Designing a minibinder against mimivirus protein R132

The target was R132, an uncharacterized protein from Acanthamoeba polyphaga mimivirus. The site consisted mostly of loops, which presented a mix of aromatic, aliphatic and charged side chains.

Target sequence: MDDESRLVAYQKAKYIKENMFGRTFHLHFHILENLANTFEKDDLTYVEIGTFEGGSLSLMMQNKKIKNLIGIDPLCIAGQEENLKKNTVKFNIHGSNVQHIKRYSYDEAIFPILDTLPNGIDILFIDGDHQYQPVINDFNLYYKYVNKGGYIVFDDYQDYRWSPQVMPAVNKIVADIQAGKYSPYKFEVIGCYPNNTGEVVSNIPVHGDMNNEFILKVVDK

Starting binder, 66 residues: RIEEIIERLAKKGGPEAAKEVLEELKEIAASGTSSEEREILKDIVAKIAKKYQSPEIKEDGNKILS

Folding the sequences together gives this model.
């Protein structure tokens, strides 16, 4: 992805933040727009664990390639559900199919719904519980639904102030991938995005506290 | 003051630290805050409740957000 396309995605995310109901905290999820644009096909399925008030979900609704969006969140934070619904009406400008699953990500009732997806998941955004085991659990429960060539993105990989357990959890997942735990699935580590400058970092030096995304690609299944 | 509380969350992490932070923020909110300070508090509380998805943490956060 080039610098111009990253800037365009950033401006779209900034527009969402400035015009949405409720709040979103950082704009680094704009990399999700860039990932969607790498696909040749135009009938993508996007699944987000942890929608909160719909910042990133609203961005992805505006991408013409994404026809199906599923948000998974118990929606139990004060004002959250109302704002998510308002944002869905406001930002679903292409009439994509948007489903809000009002459940915790480990709820077994979700998986029959995922089983009915006609084309699996192209982009999975893991942005739920930021504790060590829940991050691992979300990956373990959902990775098998992600298509070859699809992406798995973890929010807040190096958010040491607010989410200090995400990086150790993701590092454990990567180590388990390398040890063959998820065979026959194979993943490419794309890396960490950004380092406060909006760049994709494929060779990850650990910097101080930053709110970045960690990106895996499913290369075989 | 709020910065000191957040630094403790960063050092400890986890749901117990989040509960302690929320109790302190609740006390700050109860002690009479400007509308500006209250919006900052609500942003912090919402962030904690979003990131630590236990029923207890969400319930405690909602008491402040309400």
């Amino acid at each position: 992805m080039d610098d111009e396309s990253r800037l365009v995605a950033y401006q779209k995310a900034k527009y969402i933040k400035e015009n949405m109901f409720g709040r979103t905290f950082h704009l680094h999820f704009h990399i999700l727009e860039n990932l969607a644009n790498t696909f040749e096909k135009d009938d993508l399925t996007y699944v987000e664990i942890g929608t909160f008030e719909g910042g990133s979900l609203s961005l992805m609704m505006q991408n013409k390639k994404i026809k199906n969006l599923i948000g998974i969140d118990p929606l139990c934070i004060a004002g959250q559900e109302e704002n998510l619904k308002k944002n869905t009406v406001k930002f679903n400008i292409h009439g994509s199919n948007v489903q809000h699953i009002k459940r915790y990500s480990y709820d077994e009732a979700i998986f029959p719904i995922l089983d009915t997806l006609p084309n699996g998941i192209d982009i999975l955004f893991i942005d739920g519980d930021h504790q060590y085991q829940p991050v691992i659990n979300d990956f373990n429960l959902y990775y098998k639904y992600v298509n070859k060539g699809g992406y798995i993105v973890f929010d807040d990989y190096q958010d040491y102030r607010w989410s200090p357990q995400v990086m150790p959890a993701v590092n454990k997942i990567v180590a388990d991938i390398q040890a063959g735990k998820y065979s026959p699935y194979k993943f490419e580590v794309i890396g960490c995005y950004p380092n406060n400058t909006g760049e994709v970092v494929s060779n990850i030096p650990v910097h101080g506290d930053m709110n970045n995304e960690f990106i895996l690609k499913v290369v075989d299944k | 003051r709020i910065e000191e509380i957040i630094e403790r969350l960063a050092k400890k992490g986890g749901p117990e630290a989040a509960k302690e932070v929320l109790e302190e923020l609740k006390e700050i909110a109860a002690s009479g805050t400007s509308s500006e300070e209250r919006e900052i508090l609500k942003d912090i509380v919402a962030k904690i409740a979003k990131k630590y998805q236990s029923p207890e943490i969400k319930e405690d956060g909602n008491k402040i957000l309400s």

Nothing was measured in the lab; all structures and outcomes here were computed predictions.

1. Lys50His changed a lysine in the binder's third helix that lay against target Phe25 and Phe52 and formed a salt bridge with Asp127. With this change, the binder was predicted to hold the target less firmly than the starting design, which stayed the current lead. Histidine met target Gly50 and Phe52 and hydrogen-bonded to the Asp127 backbone, probably a poor exchange for the salt bridge and Phe25.

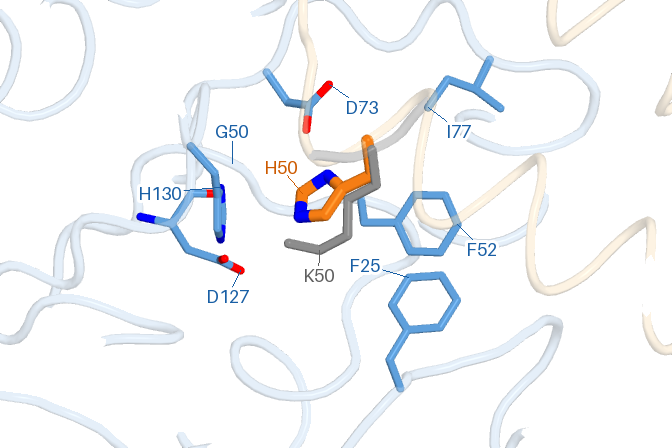
Lys50His near target Phe25, Phe52 and Asp127, with the old side chain gray, the new one orange and target residues blue. In every panel, a dashed line is a polar contact in that particular model; the text counts only contacts that most of the models share.

2. In Leu9Glu/Lys51Thr, the leucine had no stable partner, whereas the lysine touched target His130 and Trp162, paired with Asp156 and Asp159, and hydrogen-bonded to Ser163. Introducing both gave looser predicted binding, and neither was kept. Glu9 reached target Trp162, and Thr51 retained only His130, including their backbone hydrogen bond. Losing the lysine's network was the likely cost, although binder Lys47 took over both aspartates and neither change was tried alone.

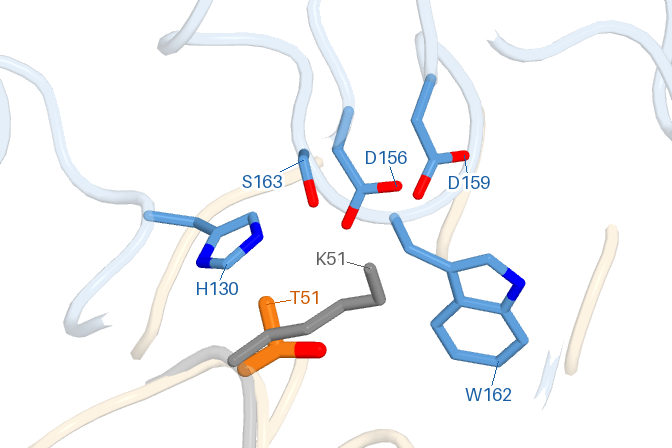
Lys51Thr with target His130, Asp156, Asp159 and Trp162.

3. Pro15Asn/Asn62Phe replaced a proline that grazed target Gln131 and an asparagine that hydrogen-bonded to the backbone of target Cys76 and Ala78. Modelled binding was slightly down, and the pair was dropped. Asn15 gained a hydrogen bond to Gln131, while Phe62 kept contact with target Ile77 and Ala78. A phenyl ring cannot replace the amide's hydrogen bonds, which may have outweighed the gain.

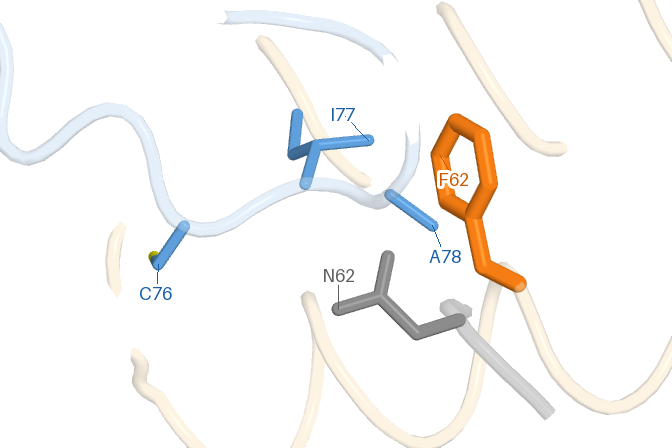
Asn62Phe beside target Cys76, Ile77 and Ala78.

4. Lys42Asp reversed the charge of a third-helix residue that only brushed target Arg23. Predicted affinity was greatly diminished, and the change was rejected. The binder could not be placed reliably on the target, and the faint original contact did not explain so large a loss.

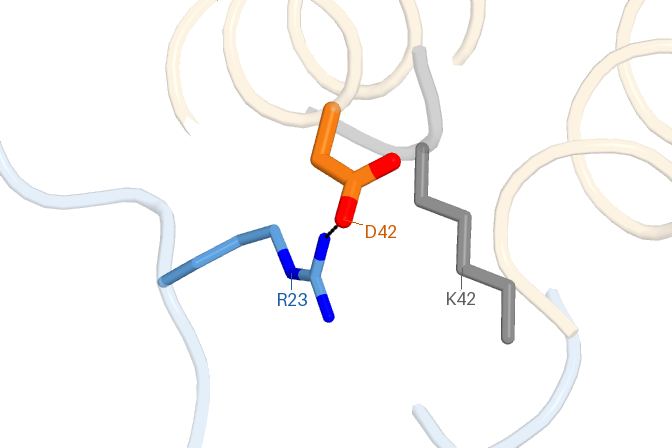
Lys42Asp near target Arg23.

5. Leu41Ile altered a third-helix residue with no lasting target contact. With it, the binder was predicted to hold the target more firmly, and this design became the current lead. Isoleucine had no regular partner on the target either, so any benefit was presumably indirect, perhaps through the binder's own packing.

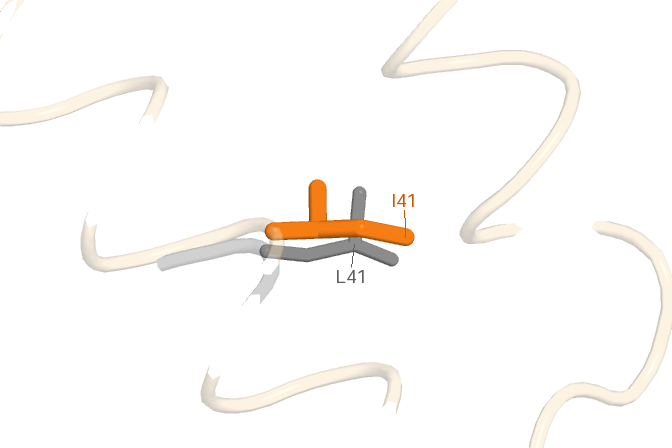
Leu41Ile, with no target residue close enough to draw.

6. Ala29Lys/Lys47Leu changed a second-helix alanine outside the interface and a lysine resting on target Phe25 and Trp162. The pair gave steady computed binding and was not adopted. Lys29 found no partner, while Leu47 kept both rings and added target Ile204, suggesting that a hydrocarbon surface sufficed there.

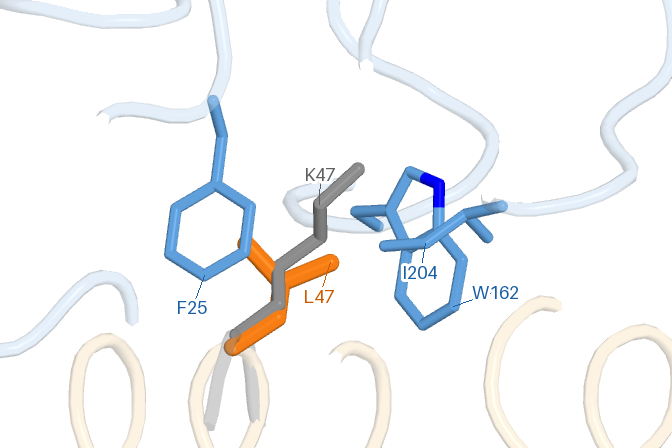
Lys47Leu with target Phe25, Trp162 and Ile204.

7. Lys58Val replaced a fourth-helix lysine lying against target Cys76 and Ile77. Predicted binding was up, and the change joined Leu41Ile in the current lead. Valine touched the same residues, and this nonpolar patch plausibly suited it better than a charged side chain.

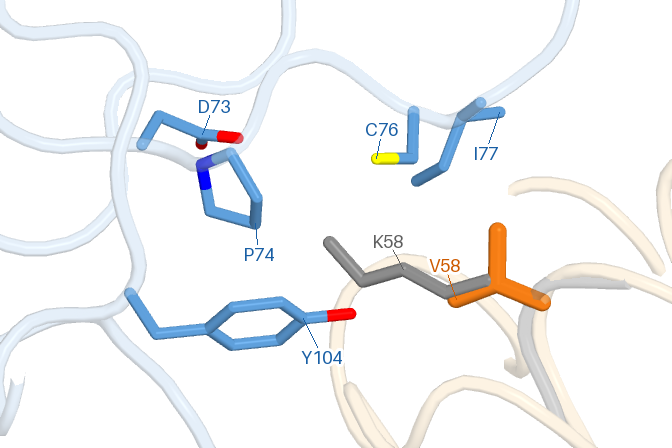
Lys58Val beside target Cys76 and Ile77.

8. Gln53Arg changed a binder loop residue that leaned on target Asp129. Predicted affinity was retained, and the current lead stood. Arginine kept that contact and added a salt bridge to target Asp73, whose value may have been offset by the cost of stripping water from both charges.

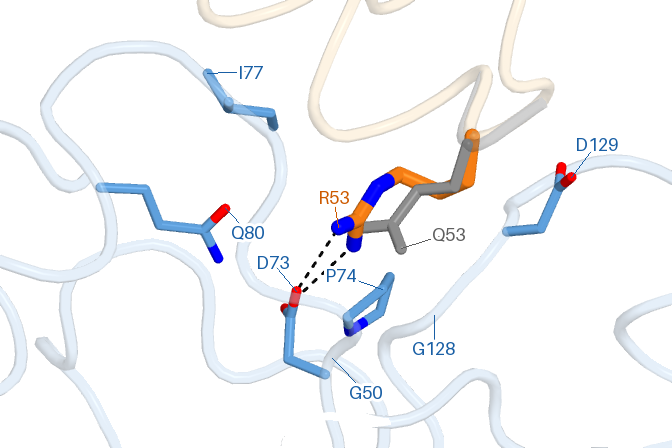
Gln53Arg with target Asp73 and Asp129.

9. Ile6Thr/Lys47Leu altered a first-helix isoleucine touching target Arg161 and Trp162, along with the lysine on target Phe25 and Trp162. The binder was expected to hold the target about as firmly, and the pair was set aside. Thr6 hydrogen-bonded to Arg161 and still met Trp162, and Leu47 kept both rings, so the preserved aromatic contacts may explain the tolerance.

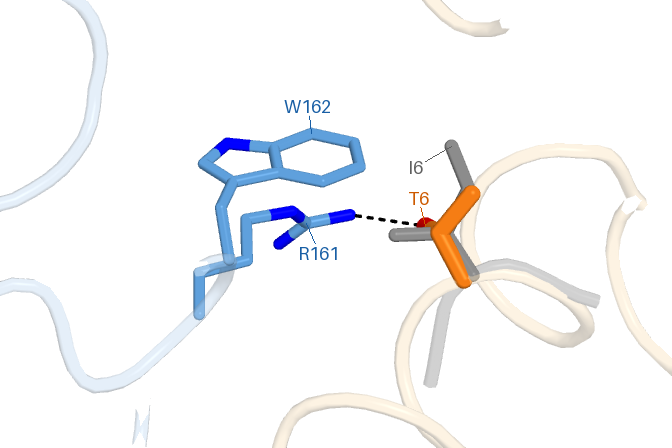
Ile6Thr beside target Arg161 and Trp162.

10. Ile44Val shortened a third-helix side chain that sat against target Trp162. The result was steady modelled binding, and the current lead kept isoleucine. Valine still reached the ring, so the extra carbon appeared dispensable.

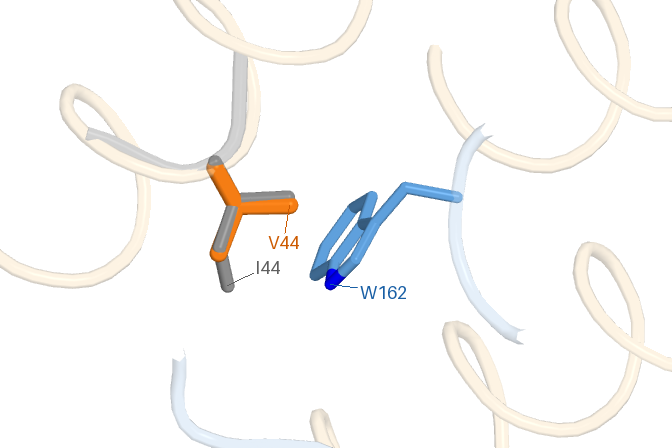
Ile44Val next to target Trp162.

11. Lys47Leu/Lys50His removed both lysines touching target Phe25, the first also contacting Trp162 and the second Phe52 and Asp127. Computed binding was down, and the design was discarded. Leu47 kept its rings and reached target Ile204, but His50 met only Gly50 and Phe52, and binder Lys51 lost its bond to target Ser163. The earlier designs pointed to histidine as the likelier cause.

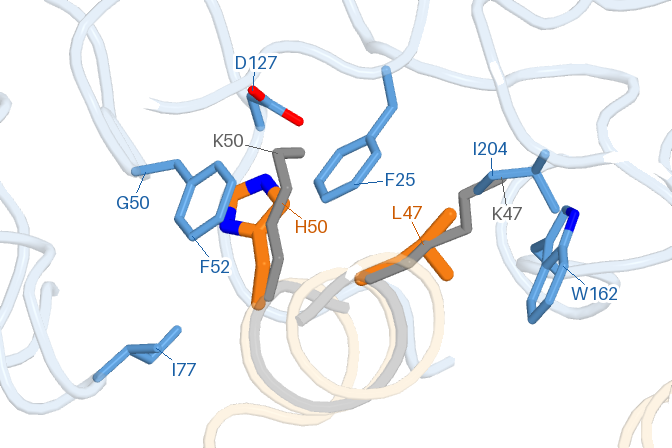
Lys47Leu/Lys50His with target Phe25, Phe52, Asp127 and Trp162.

12. Lys50His was next made alone on the current lead, where the lysine still spanned target Phe25, Phe52 and Asp127. Predicted affinity was diminished, so lysine stayed. Histidine again touched only target Gly50 and Phe52. Shorter and mostly uncharged, it seemed a poor substitute for a long hydrocarbon stem with a positive tip.

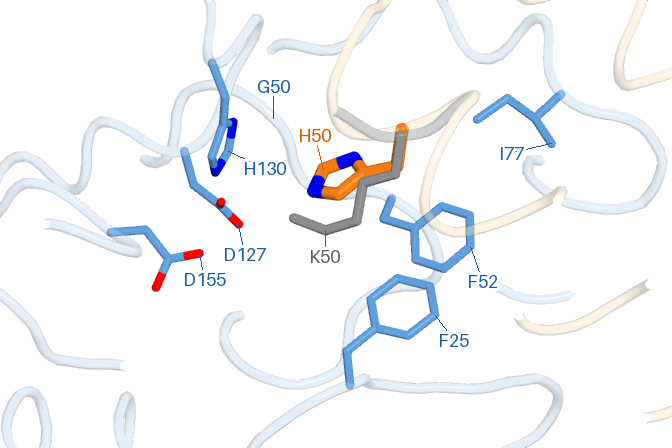
Lys50His among target Phe25, Gly50, Phe52 and Asp127.

13. Val45Ala/Val58Phe changed one valine without a consistent target contact and another that touched target Cys76 and Ile77. With both, the binder was predicted to hold the target slightly more firmly, and this became the current lead. Ala45 stayed out of the interface, while Phe58 kept the old partners and extended to target Pro74 and Tyr104. Broader nonpolar coverage may have helped, but the two changes were not separated.

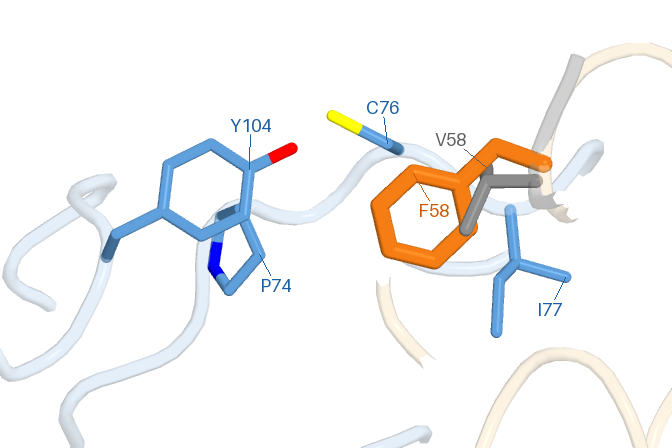
Val58Phe with target Pro74, Cys76, Ile77 and Tyr104.

14. Pro15Lys/Lys50His replaced the proline skimming target Gln131 and the lysine engaging target Phe25, Phe52 and Asp127. Together they gave steady predicted binding and were not carried forward. This time His50 kept both rings and hydrogen-bonded to Asp127, while binder Lys15 and Lys12 made backbone hydrogen bonds with target Gln131 and Gln165, respectively. These contacts may have compensated for the missing salt bridge.

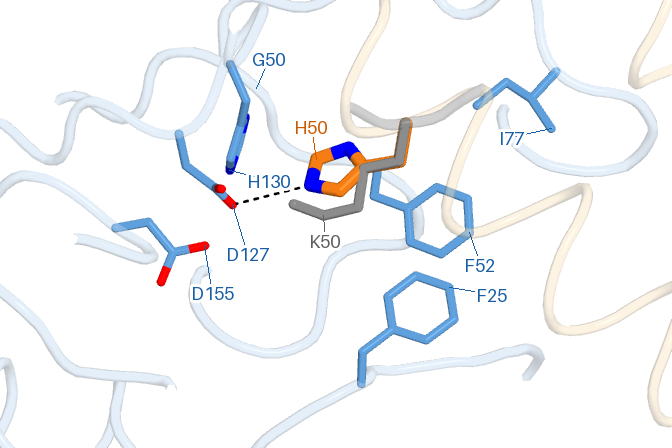
Lys50His near target Phe25, Phe52 and Asp127.

15. Ala46Phe enlarged a third-helix residue tucked against target Arg23. Modelled binding was down, and alanine remained. The ring added target Phe25, Phe52, Glu53 and Ile77, but binder Lys50 lost Phe25 and its salt bridge to target Asp127. The extra bulk apparently displaced a more useful neighbor one helical turn away.

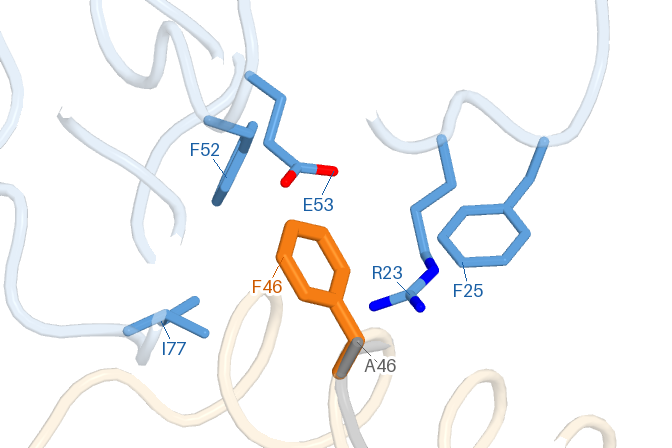
Ala46Phe among target Arg23, Phe25, Phe52, Glu53 and Ile77.

16. Gln53Tyr changed the loop glutamine lying along target Gly128 and Asp129. Predicted affinity was retained, and the change was not kept. Tyrosine added target Pro74 and Tyr104 while binder Phe58 lost them, suggesting that the two rings competed for one surface.

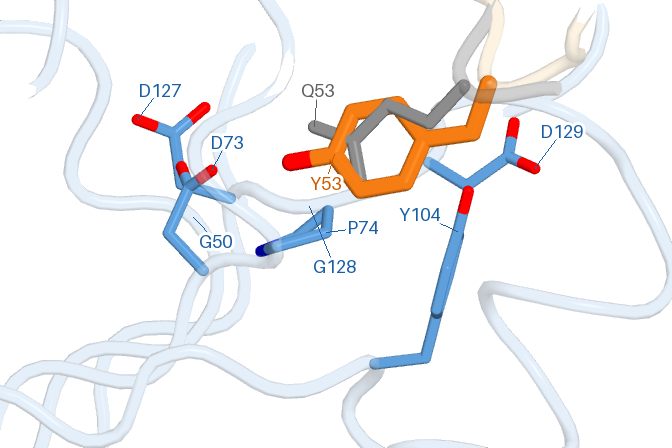
Gln53Tyr with target Pro74, Tyr104, Gly128 and Asp129.

The best design overall was design 13, which carried Leu41Ile/Val45Ala/Lys58Phe and was predicted to bind far better than the start.

Final sequence: RIEEIIERLAKKGGPEAAKEVLEELKEIAASGTSSEEREIIKDIAAKIAKKYQSPEIFEDGNKILS

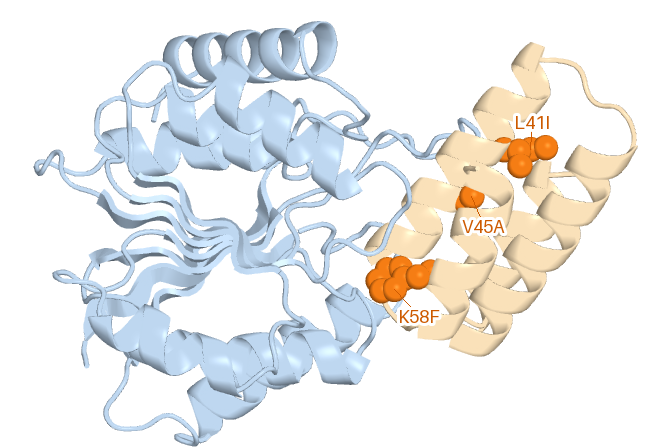
The final complex, with the target pale blue, the binder pale orange and the side chains changed by Leu41Ile/Val45Ala/Lys58Phe as orange spheres.

The predictions favored an interface centered on the binder's third helix, with two long, positive side chains: Lys50 crossing target Phe25 and Phe52 to Asp127, and probably Lys51 reaching target Asp156 and Asp159. Binder positions 6, 44 and 47 covered target Trp162 and tolerated substitutes that kept this contact. Position 58 did best with a hydrophobic side chain against target Cys76 and Ile77, position 62 seemed to prefer one that could hydrogen-bond to that loop's backbone, and isoleucine beat leucine at 41, outside the interface.

The predictions argued against aspartate at binder position 42, a bulky ring at 46 and, in most settings, histidine at 50. Larger residues at 53 brought no clear gain, and new contacts did not pay when they came at a neighbor's expense.